# Antibody variants against a YlxR domain-containing protein

The target is a YlxR domain-containing protein from Thermodesulfobacteriota.

Target sequence: MPKKGHVPERTCIVCKRKMPKKDLLRFCIKENKIVLDKLQKEGGRGAYFCWGCLPKIKNLKVKRKLFHSLRIKNNEVEINYEEQ

Starting antibody Fv, numbered sequentially along each chain: VH: QVQLVESGGGVVRPGRSLRLSCAASGFISELSLMNWVRQAPGKGLEWVAYIPKIRGNKYYRDSVKGRFTISRDDSKNTLYLQMNSLRTEDTAVYYCARQAGYSGSKSEARLAMTVWGLGTTVTVSS VL: DIVMTQSPLSLSVTPGEPASISCRSSQSSPNGDGATYVDWYLQKPGHSPQLLIYLVSNRFSGVPDRFSGSGSGTEYTLKISRVEAEDVGVYYCMQFDGILITFGQGTKLEIK

The two are predicted to dock like this:
Amino acid sequence: MPKKGHVPERTCIVCKRKMPKKDLLRFCIKENKIVLDKLQKEGGRGAYFCWGCLPKIKNLKVKRKLFHSLRIKNNEVEINYEEQ
Amino acid sequence: QVQLVESGGGVVRPGRSLRLSCAASGFISELSLMNWVRQAPGKGLEWVAYIPKIRGNKYYRDSVKGRFTISRDDSKNTLYLQMNSLRTEDTAVYYCARQAGYSGSKSEARLAMTVWGLGTTVTVSS
Amino acid sequence: DIVMTQSPLSLSVTPGEPASISCRSSQSSPNGDGATYVDWYLQKPGHSPQLLIYLVSNRFSGVPDRFSGSGSGTEYTLKISRVEAEDVGVYYCMQFDGILITFGQGTKLEIK
């Protein structure tokens, strides 16, 4: 159970704004791919995006931040997320 | 292809309530924000509220906060706007808009209102 | 909240001539090196709005290349290099600061 009165916060890796973890999109490594952790239940390191910064996930500078945050040294790792 | 169809508009007196629906046909990406945007007669567009498709907070423009509630029912692929304590300044055409969303195959991700409904009219008058 | 102020609010253009619409935000984008969420929408008479430009300068699919967007900081511009009759309508800038969304007042474009 979460602690009463405690709201975990995280920082968007792009804009650096701090907000409740539940309001952010979490990405993590699974099966050698970067994936959206929709339920925020996956173990390991996570990187967080606010909704406003998500469009930048394919930007080269942002990818470098994402890879660094997830401790990825191989720049060939695929980012897998749902799209239209 | 996604289509959005609003319903539930009508004519009501100030202080009353209405519930708007926006039925979506087709797939709505989980990386979408679903919006209500309104337009008073002869006036410009005014954002009202959004709710994320999967995770995150709902947000409202200040003038409707506490009176309006945005929600969704994923089993019906439908977005709602519950409007309580209606005022004459709430008179408008109400549009449902999908703010999508990201293409995995393209270099340009976007979070823009790419699909709009035709709108439903709410009139609040004495 | 960020306020978006459009200029002009109305313009009348001879077909084939250029048009320029500006949009000033009350604050610079909170995202420094991140994305700048300024979009442009067109509402043709009797229709719902449609997306023209997203993220300041990117044309949406199907939008003619005579439309272009630019800007940074607090100043953003939509340009139409040669206005055509089908461009009539009301143009809106919109910003998304990651939390709230604000539209400009709109700019009505008419043909002389």
């Amino acid at each position: 159970m979460p602690k009463k009165g405690h709201v975990p916060e995280r920082t968007c890796i792009v804009c650096k704004r701090k907000m409740p973890k539940k309001d952010l999109l979490r990405f993590c490594i699974k099966e050698n791919k970067i994936v959206l952790d929709k339920l925020q239940k996956e173990g390991g390191r996570g990187a967080y995006f606010c909704w406003g910064c998500l469009p930048k996930i394919k930007n080269l500078k942002v990818k470098r931040k994402l890879f660094h945050s997830l401790r990825i040294k191989n720049n060939e790792v695929e980012i897998n997320y749902e799209e239209q | 292809q996604v289509q959005l169809v609003e319903s539930g508009g009508g004519v009501v007196r100030p202080g009353r309530s209405l519930r708007l629906s926006c039925a979506a046909s087709g797939f709505i990406s989980e990386l979408s924000l679903m919006n209500w945007v309104r337009q008073a007669p002869g006036k410009g567009l005014e954002w009202v509220a959004y709710i994320p498709k999967i995770r995150g907070n709902k947000y409202y423009r200040d003038s409707v906060k506490g009176r309006f509630t945005i929600s969704r029912d994923d089993s019906k692929n439908t977005l709602y706007l519950q409007m309580n304590s209606l005022r004459t300044e709430d008179t408008a055409v109400y549009y449902c808009a999908r703010q999508a969303g990201y293409s995995g195959s393209k270099s340009e991700a976007r979070l823009a209102m790419t699909v709009w409904g035709l709108g439903t009219t709410v009139t609040v008058s004495s | 909240d960020i306020v978006m102020t459009q200029s002009p609010l109305s313009l009348s253009v001879t077909p084939g001539e250029p048009a320029s619409i500006s949009c000033r935000s009350s604050q610079s984008s909170p995202n420094g090196d991140g994305a700048t969420y300024v979009d442009w929408y067109l509402q043709k008479p009797g229709h719902s709005p449609q997306l023209l430009i997203y993220l300041v300068s990117n044309r949406f699919s199907g939008v003619p290349d005579r439309f272009s967007g630019s800007g940074s900081g607090t100043e953003y511009t939509l340009k139409i290099s040669r206005v055509e009759a089908e461009d009539v309508g009301v143009y809106y800038c919109m910003q998304f600061d990651g939390i709230l969304i604000t539209f400009g007042q709109g700019t009505k474009l008419e043909i002389k």

All structures and mutation effects described here are computed predictions, not experimental measurements.

## 1. Heavy-chain Gly56→Trp

The predicted grip of the heavy-chain Gly56→Trp variant on the target neither tightens nor loosens. This CDR-H2 glycine only grazes target Lys22 and Asp23, and tryptophan finds no lasting partner. Elsewhere, hydrogen bonds are both gained and lost. The starting design remains the parent.

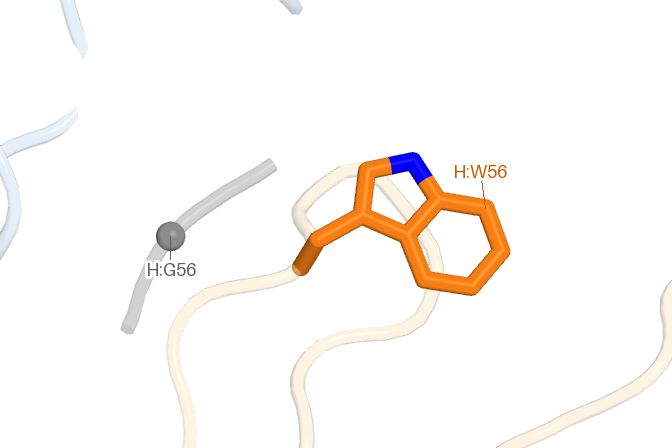
Heavy-chain Gly56→Trp, with the old binder laid onto the new pose, the old residue gray and the new orange; target residues, blue in close-ups, are too distant to appear. These views use one predicted model apiece and draw its polar contacts as dashes; a bond that most other predictions lack is treated as absent in the text.

## 2. Heavy-chain Phe27→Ile and Ser32→Tyr

Under heavy-chain Phe27→Ile and Ser32→Tyr, predicted affinity goes down. In the parent's CDR-H1, Phe27 rests against target Gln84 and Ser32 brushes target Trp51. The variant cannot be placed reliably on the target. Tyrosine may crowd Trp51, but neither mutation is tested alone, and both are dropped.

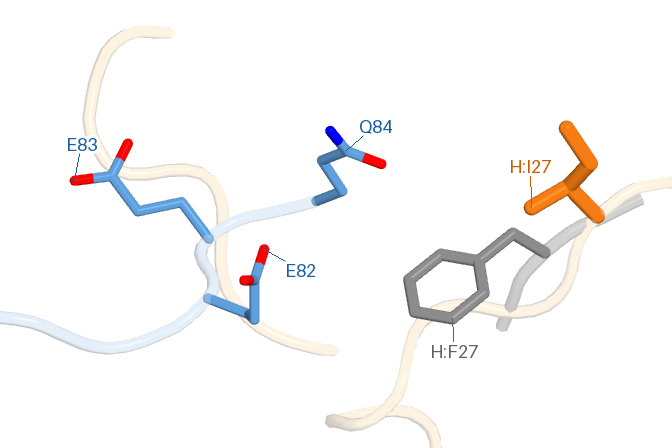
Heavy-chain Phe27→Ile with target Glu82, Glu83 and Gln84.

## 3. Heavy-chain Ser105→Leu

The computed binding call for heavy-chain Ser105→Leu is no change. This CDR-H3 position, previously without a stable contact, gains a hydrogen bond to target Lys58. The bond uses the binder's backbone, so the hydrophobic side chain appears to add little. Serine stays.

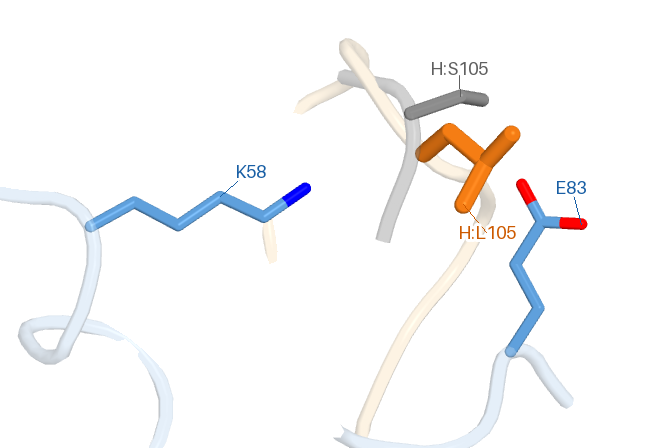
Heavy-chain Ser105→Leu with target Lys58 and Glu83.

## 4. Light-chain Gly34→Ile

For the light-chain Gly34→Ile variant, the predicted strength of binding grows. The CDR-L1 glycine hardly reaches target Val14 and Lys56, whereas isoleucine packs against both and against Val62. Its branched hydrocarbon probably fills space between the valines and the aliphatic stem of the lysine. Nearby, light-chain Asn31 gains a hydrogen bond to the target backbone and light-chain Tyr37 loses one. This variant becomes the parent.

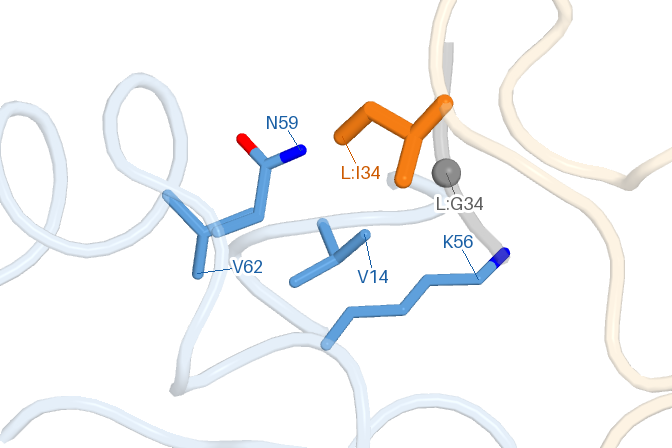
Light-chain Gly34→Ile with target Val14, Lys56, Asn59 and Val62.

## 5. Heavy-chain Arg55→Gly and light-chain Asp97→Phe

For the binder carrying heavy-chain Arg55→Gly and light-chain Asp97→Phe, modelled association is on par with the parent. In CDR-H2, glycine gives up the arginine's hydrogen bond to the backbone of target Lys38. In CDR-L3, position 97 trades a backbone hydrogen bond to target Arg17 for packing against it, and light-chain Gly98 gains a backbone hydrogen bond with target Gly52. These changes may cancel, and neither mutation is kept.

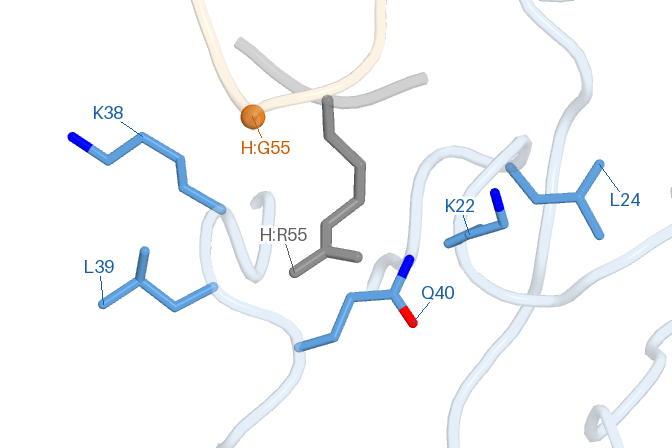
Heavy-chain Arg55→Gly with target Lys22, Leu24, Lys38, Leu39 and Gln40.

## 6. Light-chain Pro30→Asp and Asn31→Asp

With light-chain Pro30→Asp and Asn31→Asp, the binder's predicted hold is unchanged. In CDR-L1, Pro30 skims target Cys15 and Arg17, while Asn31 lies against target Val14 and hydrogen-bonds to its backbone. Neither aspartate keeps a contact. Those interactions may be dispensable, or offset by a new hydrogen bond from light-chain Asn58 to target Lys58. The parent stands.

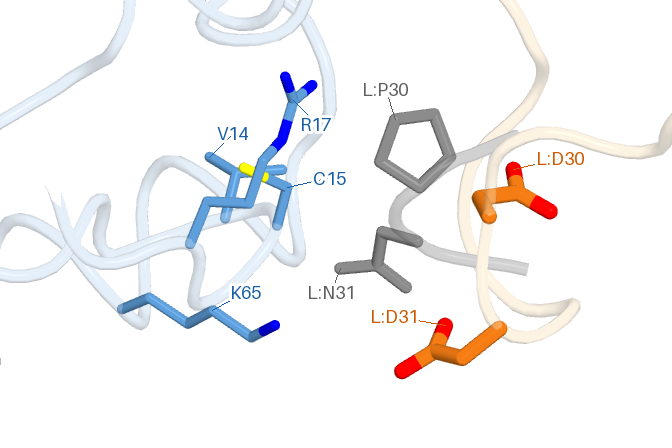
Light-chain Pro30→Asp and Asn31→Asp with target Val14, Cys15, Arg17 and Lys65.

## 7. Heavy-chain Pro52→Thr and Ser103→Tyr

With heavy-chain Pro52→Thr and Ser103→Tyr, the modelled grip tightens. Threonine in CDR-H2 meets target Trp51, as proline does. In CDR-H3, serine contacts target Tyr81 and Glu82, whereas tyrosine spreads across Leu54, Pro55, Ile57 and Tyr81 and hydrogen-bonds to Tyr81 through its backbone. Heavy-chain Gly104 adds a backbone hydrogen bond to target Lys58. Covering this hydrophobic patch with a ring is a plausible explanation, although the two mutations are not separated. Both enter the parent.

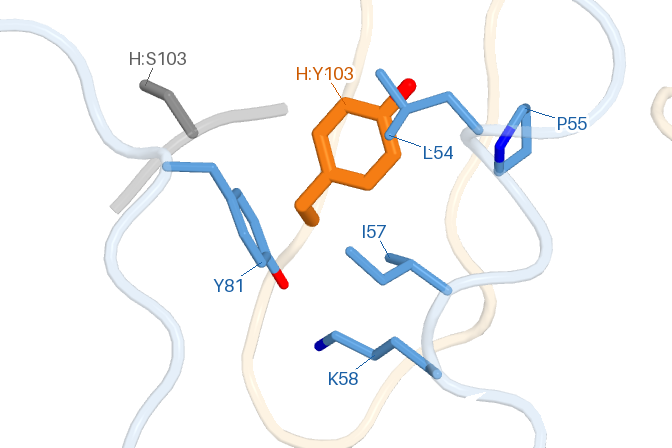
Heavy-chain Ser103→Tyr, with the old binder laid onto the new pose, beside target Leu54, Pro55, Ile57, Lys58 and Tyr81.

## 8. Heavy-chain Ile54→Glu

Under heavy-chain Ile54→Glu, predicted affinity goes down sharply. The CDR-H2 isoleucine sits against target Leu36 and Lys38. Glutamate keeps only the lysine contact and forms no salt bridge with it. The likely cost is lost hydrophobic packing, together with a poorly solvated charge beside a leucine. Isoleucine is retained.

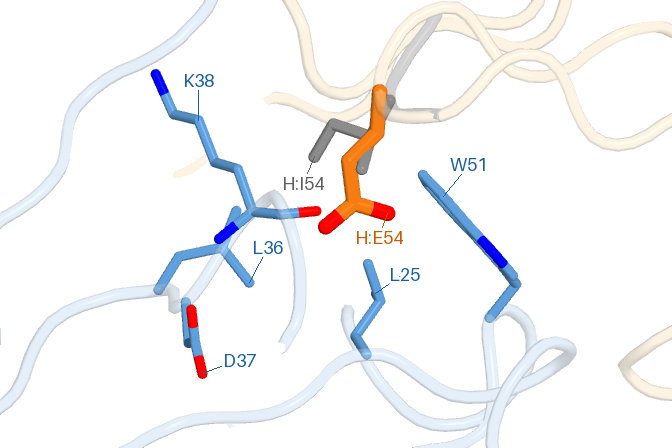
Heavy-chain Ile54→Glu with target Leu25, Leu36, Asp37, Lys38 and Trp51.

## 9. Heavy-chain Thr52→Met and Arg55→Asp

The computed binding call for heavy-chain Thr52→Met and Arg55→Asp is a large loss. In the parent's CDR-H2, Thr52 touches target Trp51, while Arg55 hydrogen-bonds to the backbone of target Lys22, Leu24 and Lys38 and lies along Leu39 and Gln40. The variant yields no trustworthy structure. Methionine may be too long, or aspartate may repel the backbone carbonyls, a penalty that glycine in variant 5 would escape. Both mutations are discarded.

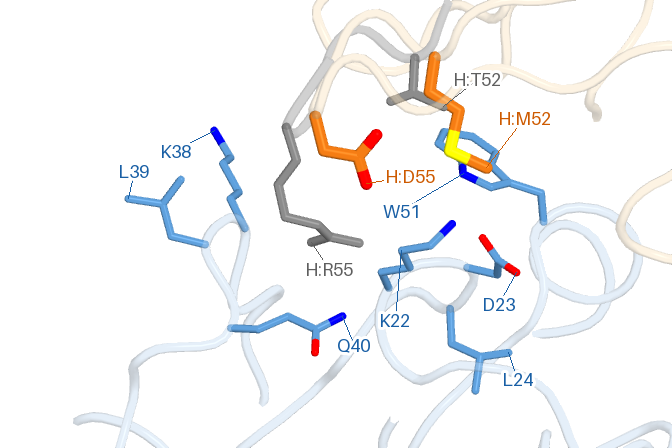
Heavy-chain Thr52→Met and Arg55→Asp with target Lys22 to Leu24, Lys38 to Gln40, and Trp51.

## 10. Heavy-chain Leu33→Met and light-chain Ile99→Glu

For the variant with heavy-chain Leu33→Met and light-chain Ile99→Glu, the expected strength of binding shrinks greatly. Methionine preserves the CDR-H1 contact with target Trp51. In CDR-L3, glutamate loses the isoleucine's packing against target Met19 and only grazes Arg17. Exchanging a hydrophobic contact for an unpaired charge could explain the drop, though a poorer fit at Trp51 is also possible. The parent is kept.

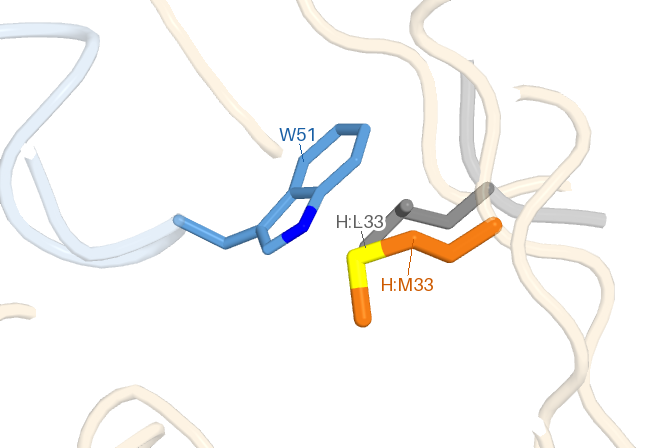
Heavy-chain Leu33→Met with target Trp51.

## 11. Heavy-chain Leu31→Trp and Ala109→Met

For the binder carrying heavy-chain Leu31→Trp and Ala109→Met, predicted association matches the parent's. In CDR-H1, tryptophan keeps target Leu54 but exchanges Trp51 and Tyr81 for Leu36 and Glu83. In CDR-H3, methionine adds target Leu54 to the alanine's contact with Pro55. The larger side chains seem to redistribute packing without improving it, and neither is carried forward.

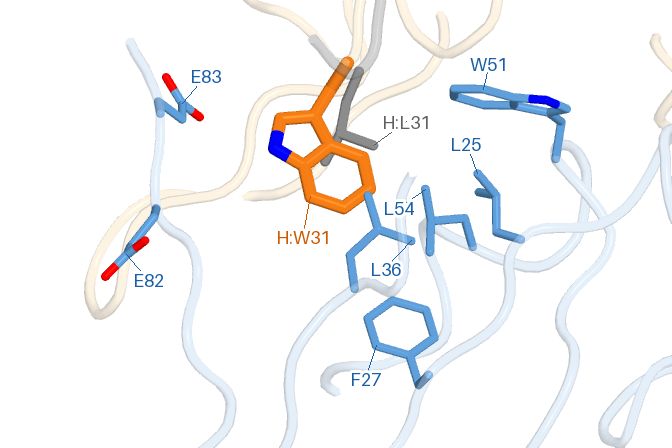
Heavy-chain Leu31→Trp with target Leu25, Phe27, Leu36, Trp51, Leu54, Glu82 and Glu83.

## 12. Heavy-chain Tyr59→His

In the heavy-chain Tyr59→His variant, the computed hold on the target is unchanged. The CDR-H2 tyrosine both leans on target Asp23 and hydrogen-bonds to it. Histidine keeps just the hydrogen bond, suggesting that a smaller donor suffices. The parent keeps tyrosine.

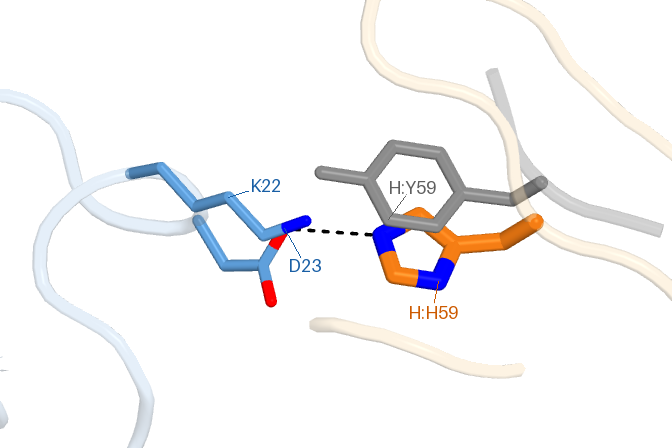
Heavy-chain Tyr59→His with target Lys22 and Asp23.

## 13. Heavy-chain Phe27→Asp and Gly101→Phe

With heavy-chain Phe27→Asp and Gly101→Phe, the predicted grip tightens. Position 27 in CDR-H1 has no consistent contact in either this parent or the variant. In CDR-H3, phenylalanine reaches target Leu54 and Tyr81, which glycine does not engage. Heavy-chain Tyr103 shifts from target Leu54 to Lys58, and heavy-chain Leu31 picks up target Leu25 and Leu36. Fuller coverage of the hydrophobic surface is the likely benefit, though a contribution from Asp27 cannot be excluded. Both mutations join the parent.

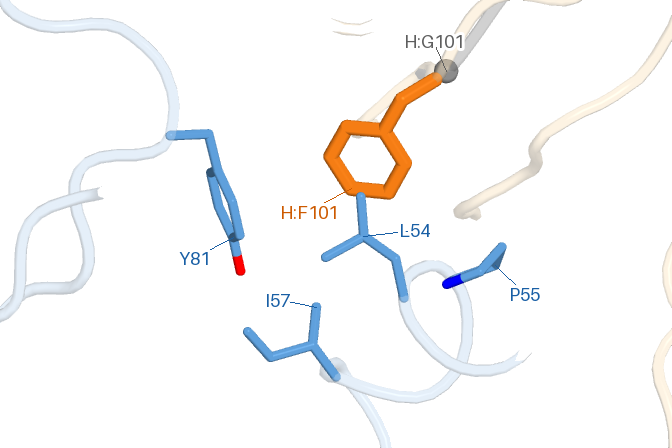
Heavy-chain Gly101→Phe with target Leu54, Pro55, Ile57 and Tyr81.

## 14. Heavy-chain Ser105→Ile and light-chain Leu55→Ile

Under heavy-chain Ser105→Ile and light-chain Leu55→Ile, modelled affinity holds steady. Either residue at CDR-H3 position 105 merely brushes target Lys58. In CDR-L2, packing moves from target Lys56 to Pro55, apparently an even exchange between similar side chains. Neither mutation is adopted.

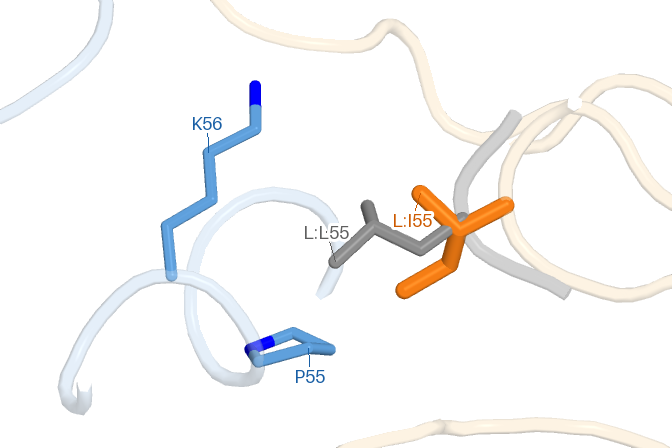
Light-chain Leu55→Ile with target Pro55 and Lys56.

## 15. Light-chain Thr36→Asn

The predicted binding call for light-chain Thr36→Asn is no change. Both small polar residues make only glancing contact from CDR-L1 to target Lys56, so the swap probably has little to alter. Threonine remains.

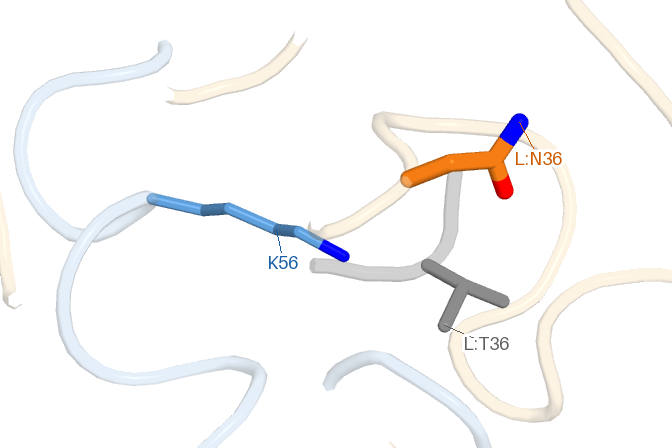
Light-chain Thr36→Asn with target Lys56.

## 16. Heavy-chain Leu31→Asp

For the heavy-chain Leu31→Asp variant, the computed strength of binding shrinks. The CDR-H1 leucine nestles among target Leu25, Leu36, Trp51, Leu54 and Tyr81. Aspartate contacts only Tyr81, and its new hydrogen bond there apparently cannot repay the lost packing. Together with the tolerance of tryptophan in variant 11, this suggests a need for hydrophobic bulk. Leucine stays.

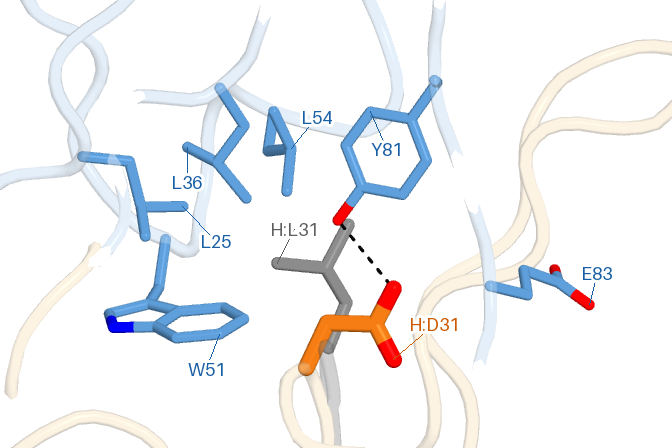
Heavy-chain Leu31→Asp with target Leu25, Leu36, Trp51, Leu54, Tyr81 and Glu83.

## 17. Light-chain Pro30→Phe and Gly32→Trp

For the binder carrying light-chain Pro30→Phe and Gly32→Trp, expected association is level with the parent. Phenylalanine loses the proline's contact with target Arg17, while tryptophan, replacing an unengaged glycine, settles against Cys15 and Arg17. The contact seems simply to move along CDR-L1, and the parent is retained.

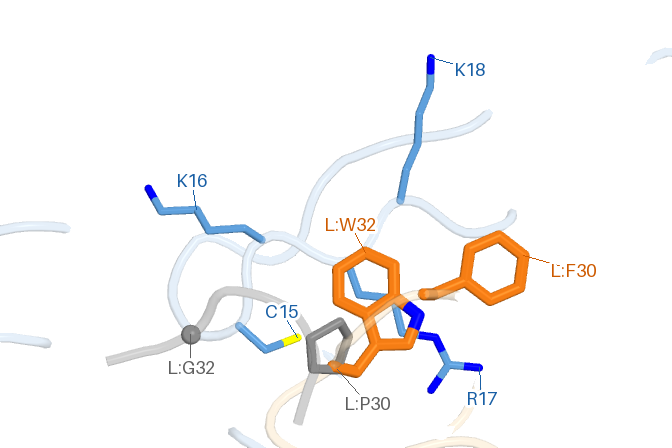
Light-chain Pro30→Phe and Gly32→Trp, with the old binder laid onto the new pose, beside target Cys15, Lys16, Arg17 and Lys18.

## 18. Light-chain Asp97→Leu

In the light-chain Asp97→Leu variant, the predicted hold is unchanged. This CDR-L3 position loses its backbone hydrogen bond to target Arg17 and keeps only a faint contact, while light-chain Ile34 gains packing against target Asn59 and Lys61. As in variant 5, the aspartate appears replaceable. The mutation is not kept.

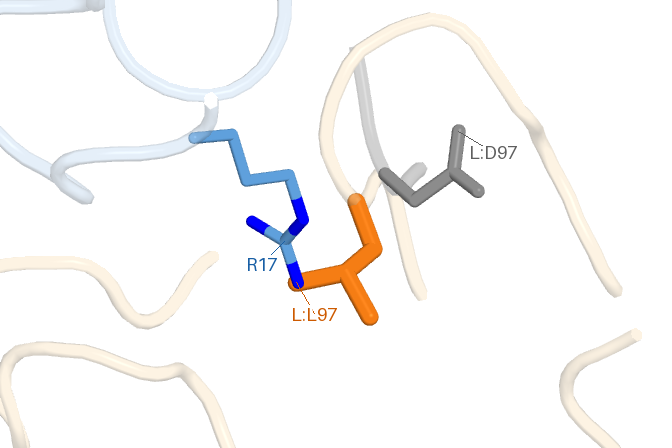
Light-chain Asp97→Leu with target Arg17.

## The resulting design and the target's preferences

Variant 13 is the best design overall. It carries light-chain Gly34→Ile and heavy-chain Phe27→Asp, Pro52→Thr, Gly101→Phe and Ser103→Tyr. Its interface is modelled with confidence, and it is predicted to bind far better than the starting design.

Final sequence: VH: QVQLVESGGGVVRPGRSLRLSCAASGDISELSLMNWVRQAPGKGLEWVAYITKIRGNKYYRDSVKGRFTISRDDSKNTLYLQMNSLRTEDTAVYYCARQAFYYGSKSEARLAMTVWGLGTTVTVSS VL: DIVMTQSPLSLSVTPGEPASISCRSSQSSPNGDIATYVDWYLQKPGHSPQLLIYLVSNRFSGVPDRFSGSGSGTEYTLKISRVEAEDVGVYYCMQFDGILITFGQGTKLEIK

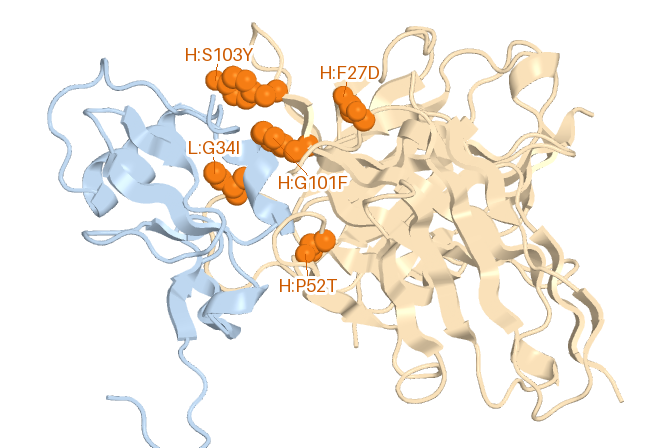
The final complex, with the target pale blue, the binder pale orange and the side chains that differ from the start as orange spheres.

The predictions chiefly favor covering the hydrophobic surface formed by target Leu25, Leu36, Trp51, Leu54, Pro55 and Tyr81. On the heavy chain, this means nonpolar side chains at 31, 33, 54 and 111, a compact residue at 52, and aromatic rings at 101 and 103, although each ring is tested only alongside another mutation. On the light chain, Tyr37 and Phe96 extend that coverage, and isoleucine at 34, beside target Lys56, gives the only predicted gain traceable to a single mutation. Around this core, hydrogen bonds run from heavy-chain Arg55 to the target backbone, from a donor at heavy-chain 59 to target Asp23, and from the CDR-H3 backbone to target Lys58.

The predictions disfavor acidic residues in place of hydrophobic contacts, even though the target is rich in lysine and arginine. The evidence is direct at heavy-chain 31 and 54, and paired mutations also cast doubt on acids at heavy-chain 55 and light-chain 99 and on bulk at heavy-chain 32 and 52. Larger side chains at peripheral sites, such as heavy-chain 56 and 105, bring no predicted benefit. Added bulk is favored where it reaches hydrophobic target surface that the binder has not yet covered.